Design review of a minibinder against AP complex subunit sigma

The target is AP complex subunit sigma.

Target sequence: MIRFLLIQNKLGRTRLAKYFVHYDADQRHQLEKEVHRLVIGRNVKQTNFIEFRSHKIIYRRYAGLYFTICCDLNDNELAMLEAIHLFVETLNTYFETVCELNLIFDFHKVNLICDEVFLAGEIQETSKEVIINHVSQIDKF

Starting binder sequence: SRERRRVLKKVNKEIDNIEDPEAYDRFFDLIEEYALNGSEEAFRRIIELTEEIGVDPKLVELLKALQ

This is the structural model for those sequences.
């Protein structure tokens, strides 16, 4: 089960956070700080997953942004990386190459795309084209 | 619009070249305030900061016009 999803910039600012398990505000703040610390120092030759206590952190760096999933130790890392890839590719298609300013000025679109990929803490088997059609139609209403 | 998206990308590329972490943070604080509240004061401060940090203020003005 996915516990949370984060998008953070290179300085550790959270641009999007989805929590699927309850955390209070202090816990969220500490988790966001800790995730940044864990991923910022890694290089391209290291794996995209980190075992942390009783959980796994799976991340991908893209365009100065860090996309991070925290899940259970028995969850499939490759499935999590594929979900991050789908999310990034959908953002790139919608925004014609996503950047940090998109996450600020168009946050609600980013959030809608995120919810299409990660419904209730589960990875959806939804095509990029279907997601974009749904999000674009919501804009019209 | 496609033009708005292109301008956002160009502005972000210039922001990515900011070497001073405090200036980077300050720029994004002001951008967030402007995006959330439409603050004209925040926008004026953004423009002043662009001159200090080497971001093209004309691109930032164009971004505002395309909002």
């Amino acid at each position: 089960m996915i516990r949370f999803l984060l998008i953070q910039n290179k300085l550790g600012r959270t641009r999007l956070a989805k929590y699927f398990v309850h955390y209070d505000a202090d816990q969220r703040h500490q988790l966001e700080k800790e995730v940044h610390r864990l991923v910022i120092g890694r290089n391209v030759k290291q794996t995209n997953f980190i075992e942390f206590r009783s959980h796994k952190i799976i991340y991908r760096r893209y365009a100065g942004l860090y996309f991070t999933i925290c899940c259970d130790l028995n969850d499939n890392e490759l499935a999590m990386l594929e979900a991050i890839h789908l999310f990034v590719e959908t953002l790139n298609t919608y925004f014609e190459t996503v950047c940090e300013l998109n996450l600020i000025f168009d946050f609600h679109k980013v959030n809608l795309i995120c919810d299409e990929v990660f419904l209730a803490g589960e990875i959806q088997e939804t095509s990029k084209e279907v997601i974009i059609n749904h999000v674009s139609q919501i804009d019209k209403f | 619009s496609r033009e708005r998206r292109r301008v956002l990308k160009k502005v972000n590329k210039e922001i990515d070249n900011i070497e001073d972490p405090e200036a980077y943070d300050r720029f994004f604080d002001l951008i967030e305030e402007y995006a959330l509240n439409g603050s004209e004061e925040a926008f004026r401060r953004i423009i002043e900061l662009t001159e200090e940090i080497g971001v093209d203020p004309k691109l930032v003005e164009l971004l505002k016009a395309l909002q």

All structures and binding outcomes here are computed predictions, not measurements.

The first trial is R44N, which the model says leaves the interface intact. Neither side chain at this position on the binder's third helix holds a lasting contact with the target, and the starting design remains the baseline.

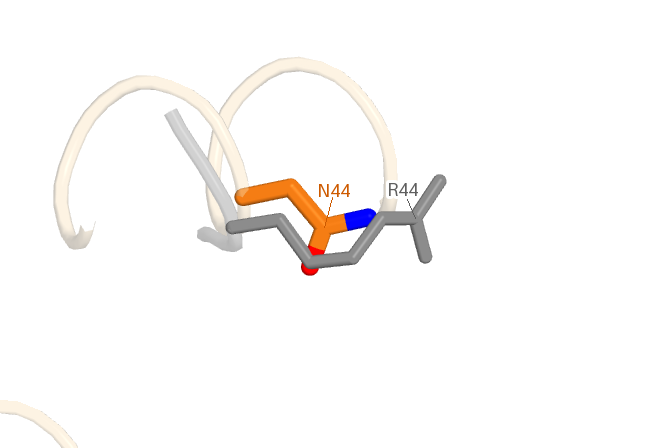
R44N, with no target residue near enough to draw; close-ups show old side chains in gray, new ones in orange and target residues in blue. Here and below, any dashes link polar atoms that lie close in one sampled model; a bond that most other predictions lack is treated as absent in the text.

For V11E/N12E/A35V, predicted binding is far lower. In the baseline, V11 and N12 rest against target L101, N12 hydrogen-bonds to the backbone of target E100 and L101, and A35 meets target F105. The variant cannot be placed reliably. Acids beside a leucine and a glutamate are a plausible liability, but the substitutions are not separated here.

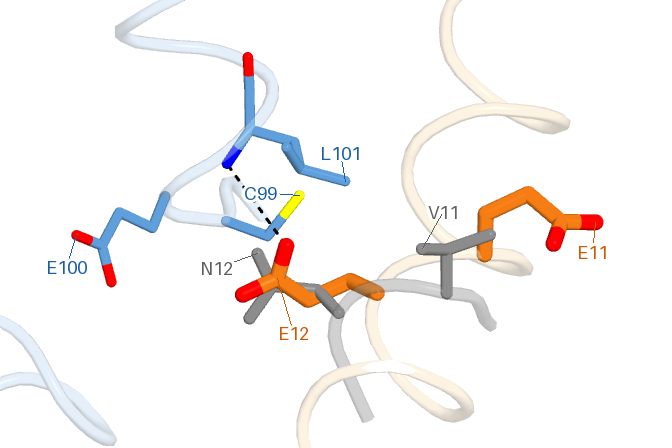
N12E and V11E with target C99, E100 and L101.

A35V alone is predicted to be strongly unfavorable. Valine still meets target F105, but binder Y34 loses that ring and binder E32 loses its salt bridges to target R13 and R15. The branched side chain may hold the second helix slightly out of position, a cost that new contacts from binder P21 and L36 do not offset.

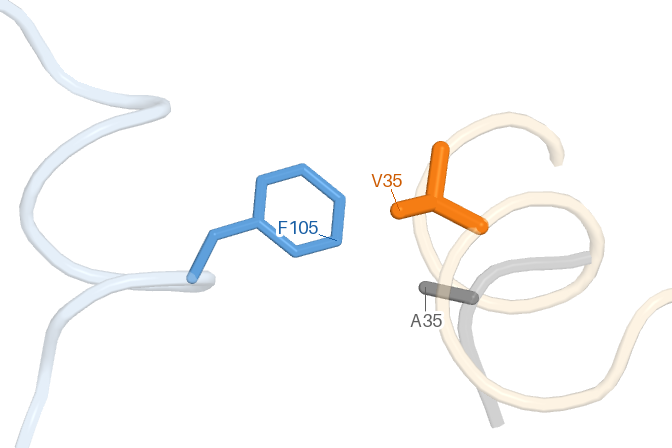
A35V with target F105, the old binder laid onto the new pose.

Variant D29Y shows a loss in computed affinity. The aspartate, on the second helix, forms a salt bridge with target R13, while tyrosine finds no lasting partner. The lost charge pair is the likely cause.

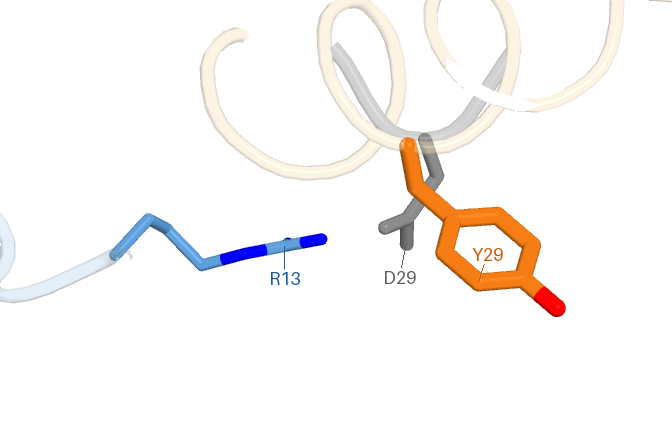
D29Y with target R13.

The binder carrying K9S/D16E/D29A is predicted to fall far short of the baseline. K9 grazes target E96, T97 and C99, serine only grazes C99, and position 16 stays unengaged. Alanine at 29 again removes the bridge to target R13, which probably explains part of the loss.

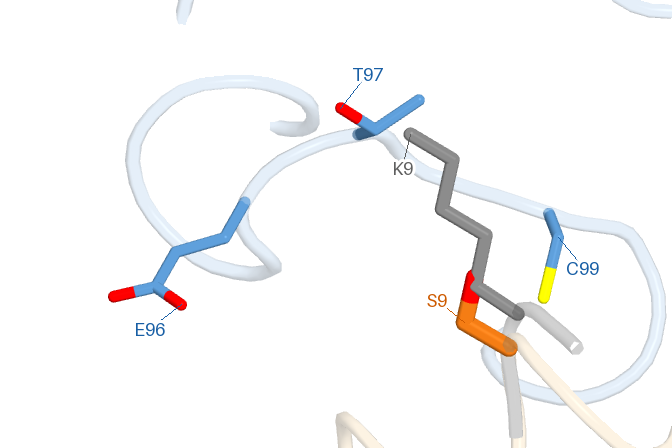
K9S with target E96, T97 and C99.

With I18Q, the model says the interface strengthens. The isoleucine, in the loop after the first helix, only brushes target K10, and glutamine has no lasting contact, though binder P21 now rests against target L11. A polar residue may suit this loop better, but the contacts offer little explanation. I18Q is carried forward as the baseline.

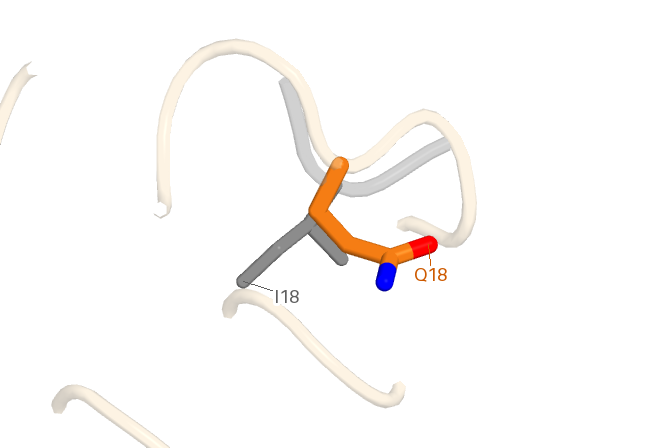
I18Q, with no target residue near enough to draw.

For F28I/Y34L/V60I, expected binding is much lower. F28 lies against target R15, E100, L101 and I104, whereas isoleucine reaches only target R13. Leucine at 34 keeps just a glancing touch on target F105, which binder L63 and Q67 also leave. Position 60 stays off the interface. Losing both aromatic rings plausibly leaves this surface poorly covered.

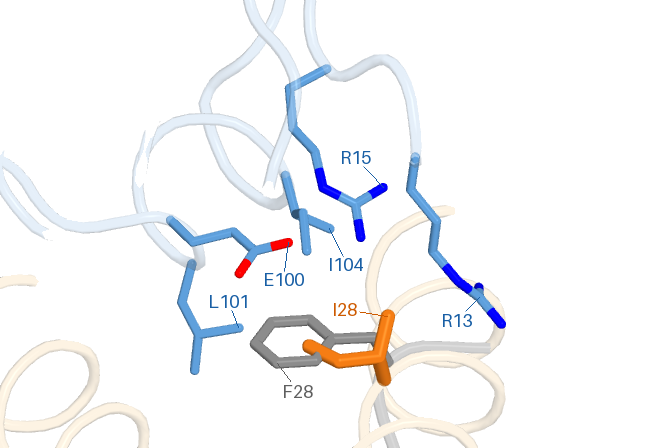
F28I with target R13, R15, E100, L101 and I104.

F28H has no appreciable predicted effect. Histidine gives up the nonpolar contacts with target L101 and I104, but stays against target E100 and hydrogen-bonds to it and to target R15. The polar bonds appear to make up for the lost packing. The baseline keeps F28.

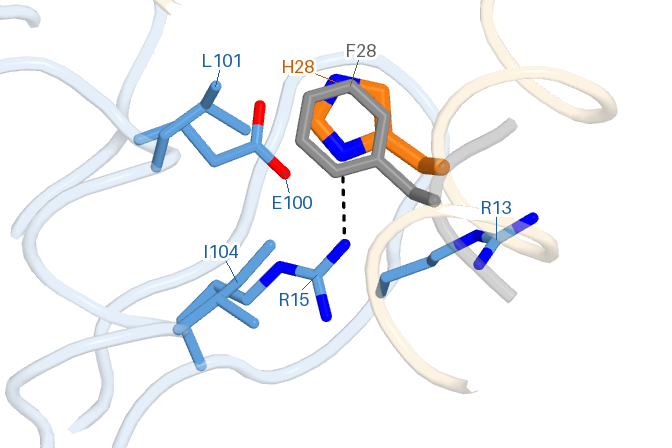
F28H with target R13, R15, E100, L101 and I104.

Variant D25L/F28D/A35Y shows a large loss in modelled affinity. Leucine at 25 firms up a faint contact with target L11. Aspartate at 28 pairs with target R13 and R15, but leaves target L101 and I104 and sits near the like charge of target E100. Tyrosine at 35 lies against target I104 and F105 and bonds to the I104 backbone. The binder shifts, perhaps from repulsion, added bulk or both.

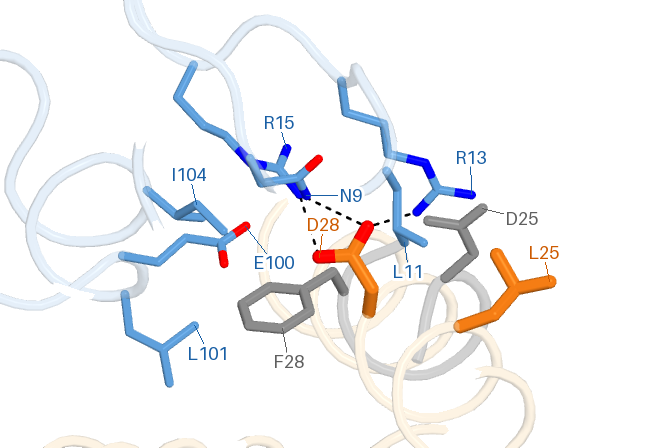
F28D and D25L with target L11, R13, R15, E100 and neighboring residues.

The binder carrying N12Q/D25E/A35G is predicted to underperform the baseline by a wide margin. Glutamine preserves the packing and backbone hydrogen bonds of N12, and glutamate at 25 settles against target L11. Glycine at 35 loses target F105 and tends to destabilize helices, making it the likeliest cause, though it is not tested alone.

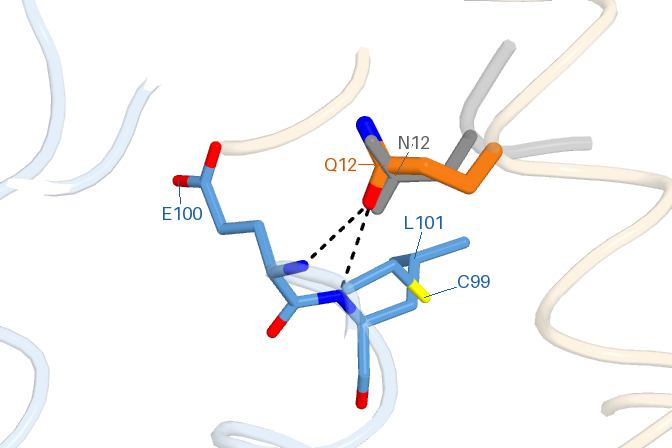
N12Q with target C99, E100 and L101.

The model says V11F/E32R/A35V greatly weakens the interface. No trustworthy complex emerges. V11F adds bulk beside target L101, and E32R puts a positive charge where an acid paired with target R13 and R15. Both could hurt, but A35V already causes a large predicted loss by itself.

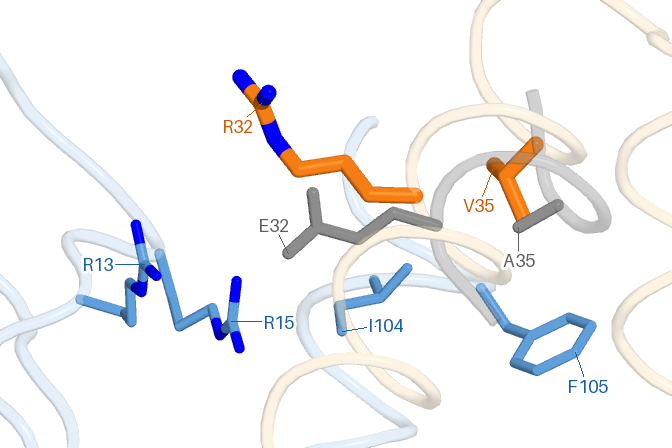
E32R and A35V with target R13, R15, I104 and F105.

For R4K/N12F/I31Q, computed binding is far lower. Lysine drops the salt bridge to target D106, although binder R5 takes it over. Phenylalanine cannot make the backbone hydrogen bonds of N12 and touches only target C99. Glutamine at 31 keeps target L101 but loses I104 and F105, and binder L8 also disengages. Lost hydrogen bonds and thinner nonpolar packing probably both contribute.

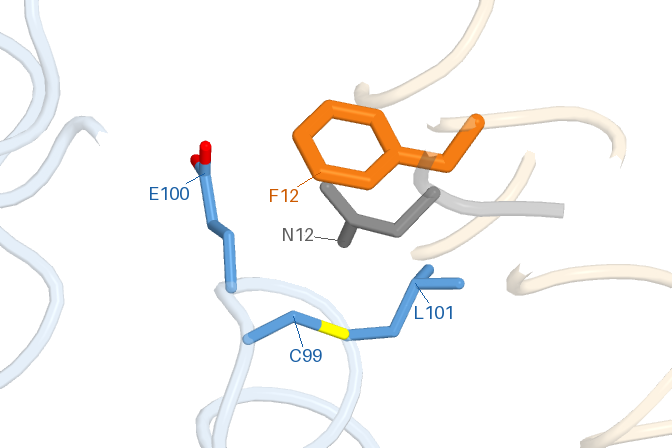
N12F with target C99, E100 and L101.

R4K/K9L/D25Y is predicted to be highly unfavorable. Target D106 again passes from binder position 4 to R5. In this baseline, K9 hydrogen-bonds to the backbone of target E96. Leucine instead lies against target C99 and L101, while binder L8 loses L101. Tyrosine at 25 meets target L11. The lost hydrogen bond may matter, but the contacts single out no cause.

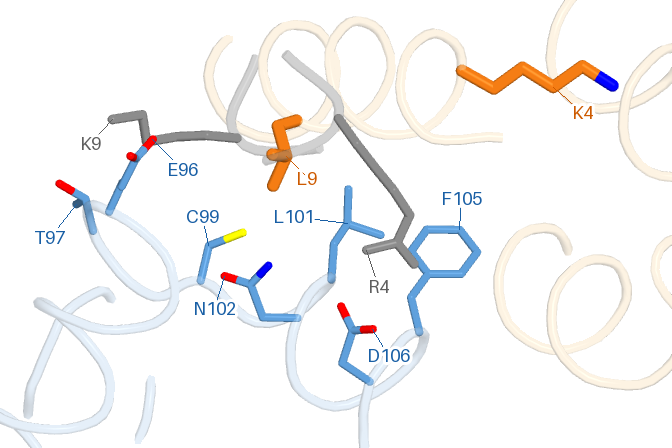
K9L and R4K with target E96, C99, L101, D106 and neighboring residues.

Variant Y34H/A35N/Q67I shows a steep drop in predicted affinity. All the original residues touch target F105. Isoleucine at the binder's C-terminus keeps that contact, but histidine and asparagine lose it, as does binder L63. These more polar replacements seem a poor match for the hydrophobic ring.

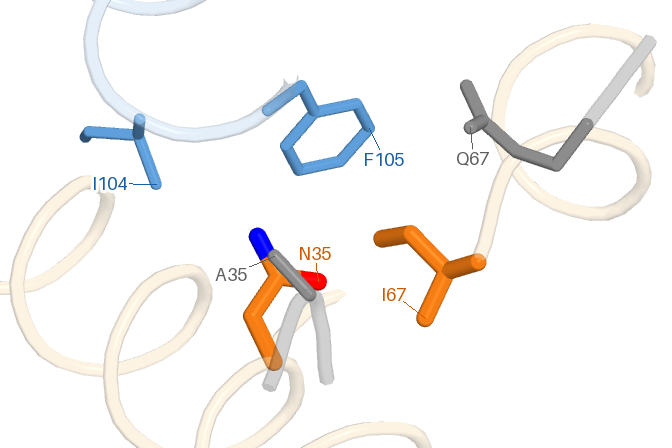
A35N and Q67I with target I104 and F105.

The binder carrying R4Y/L8E/N12H is expected to bind far less well than the baseline. The model finds no dependable placement for it. The substitutions remove the charge facing target D106, put an acid against target L101 and F105, and replace the amide that bonds to the target backbone. Any of these could contribute.

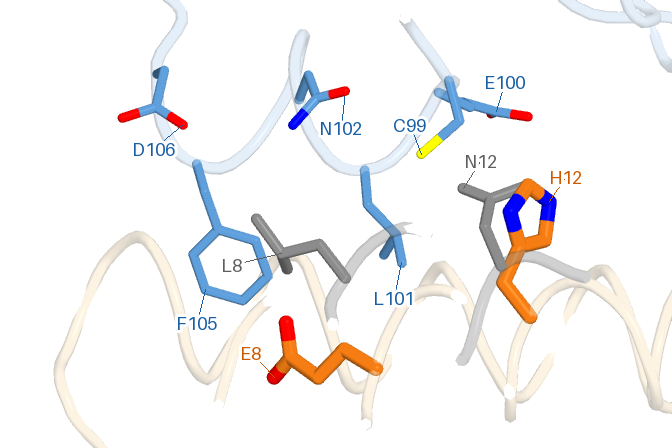
L8E and N12H with target C99, E100, L101, F105 and neighboring residues.

The model says K13R/D16E/P21D strengthens the interface. The new binder R13 brushes target T97, the longer E16 reaches target A63 where aspartate only grazed target K10, and D21 keeps the proline's contact with target L11. Binder K9 gains a hydrogen bond to the backbone of target F95. Binder R5 moves to target F105 and D106, but it also does so in weaker variants. Extra reach along the first helix may help, though no substitution can be credited alone. All three enter the baseline.

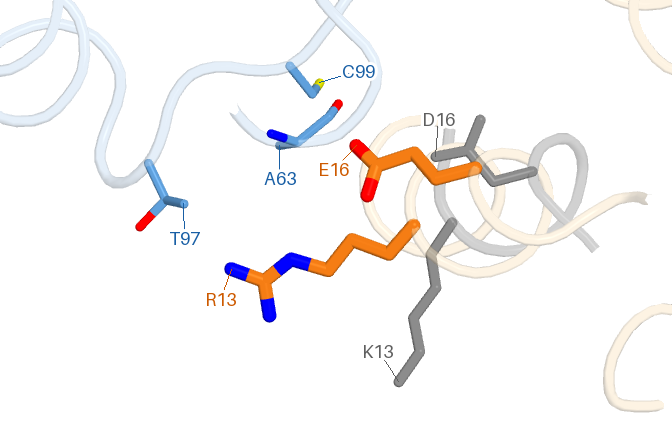
D16E and K13R with target A63, T97 and C99.

For E52S, predicted binding is steady. Neither residue at this third-helix position engages the target, and the baseline keeps E52.

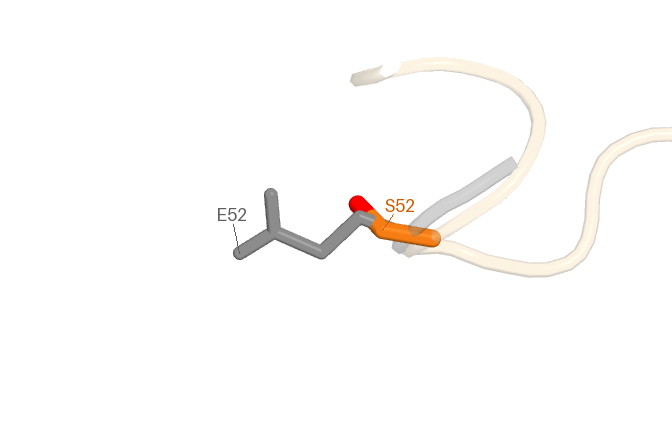
E52S, with no target residue near enough to draw.

The best design is K13R/D16E/I18Q/P21D, with a confidently modelled interface and predicted binding far above the start.

Final binder sequence: SRERRRVLKKVNREIENQEDDEAYDRFFDLIEEYALNGSEEAFRRIIELTEEIGVDPKLVELLKALQ

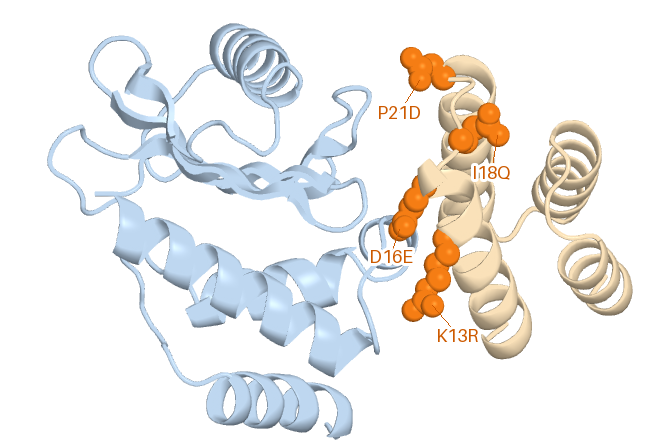
The final complex, with the target pale blue, the binder pale orange and side chains that differ from the start as orange spheres.

The predictions favor a binder that covers target L101, I104 and F105 with closely fitted side chains: nonpolar I31, aromatic Y34 and a small alanine at 35. Valine there is costly by itself, and glycine, asparagine and tyrosine appear only in much weaker combinations. Binder position 28 seems to suit a flat ring, either phenylalanine or histidine.

Around that patch, the favored design sets acids at binder positions 25, 29 and 32 against target R13, with E32 also reaching R15. The direct evidence is strongest for D29. Binder Y24 lies along target N9 to L11 and hydrogen-bonds to E100. On the first helix, R5 pairs with target D106, while K9 and N12 hydrogen-bond to the target backbone between F95 and L101.

The predicted gains come from the edge of the interface, with glutamine at binder position 18 and the R13, E16 and D21 combination. Substitutions at binder positions 44 and 52 make little difference. The predictions argue against crowding position 35 or removing the acid at 29 and, less directly, against placing charged or polar groups on the target's hydrophobic patch.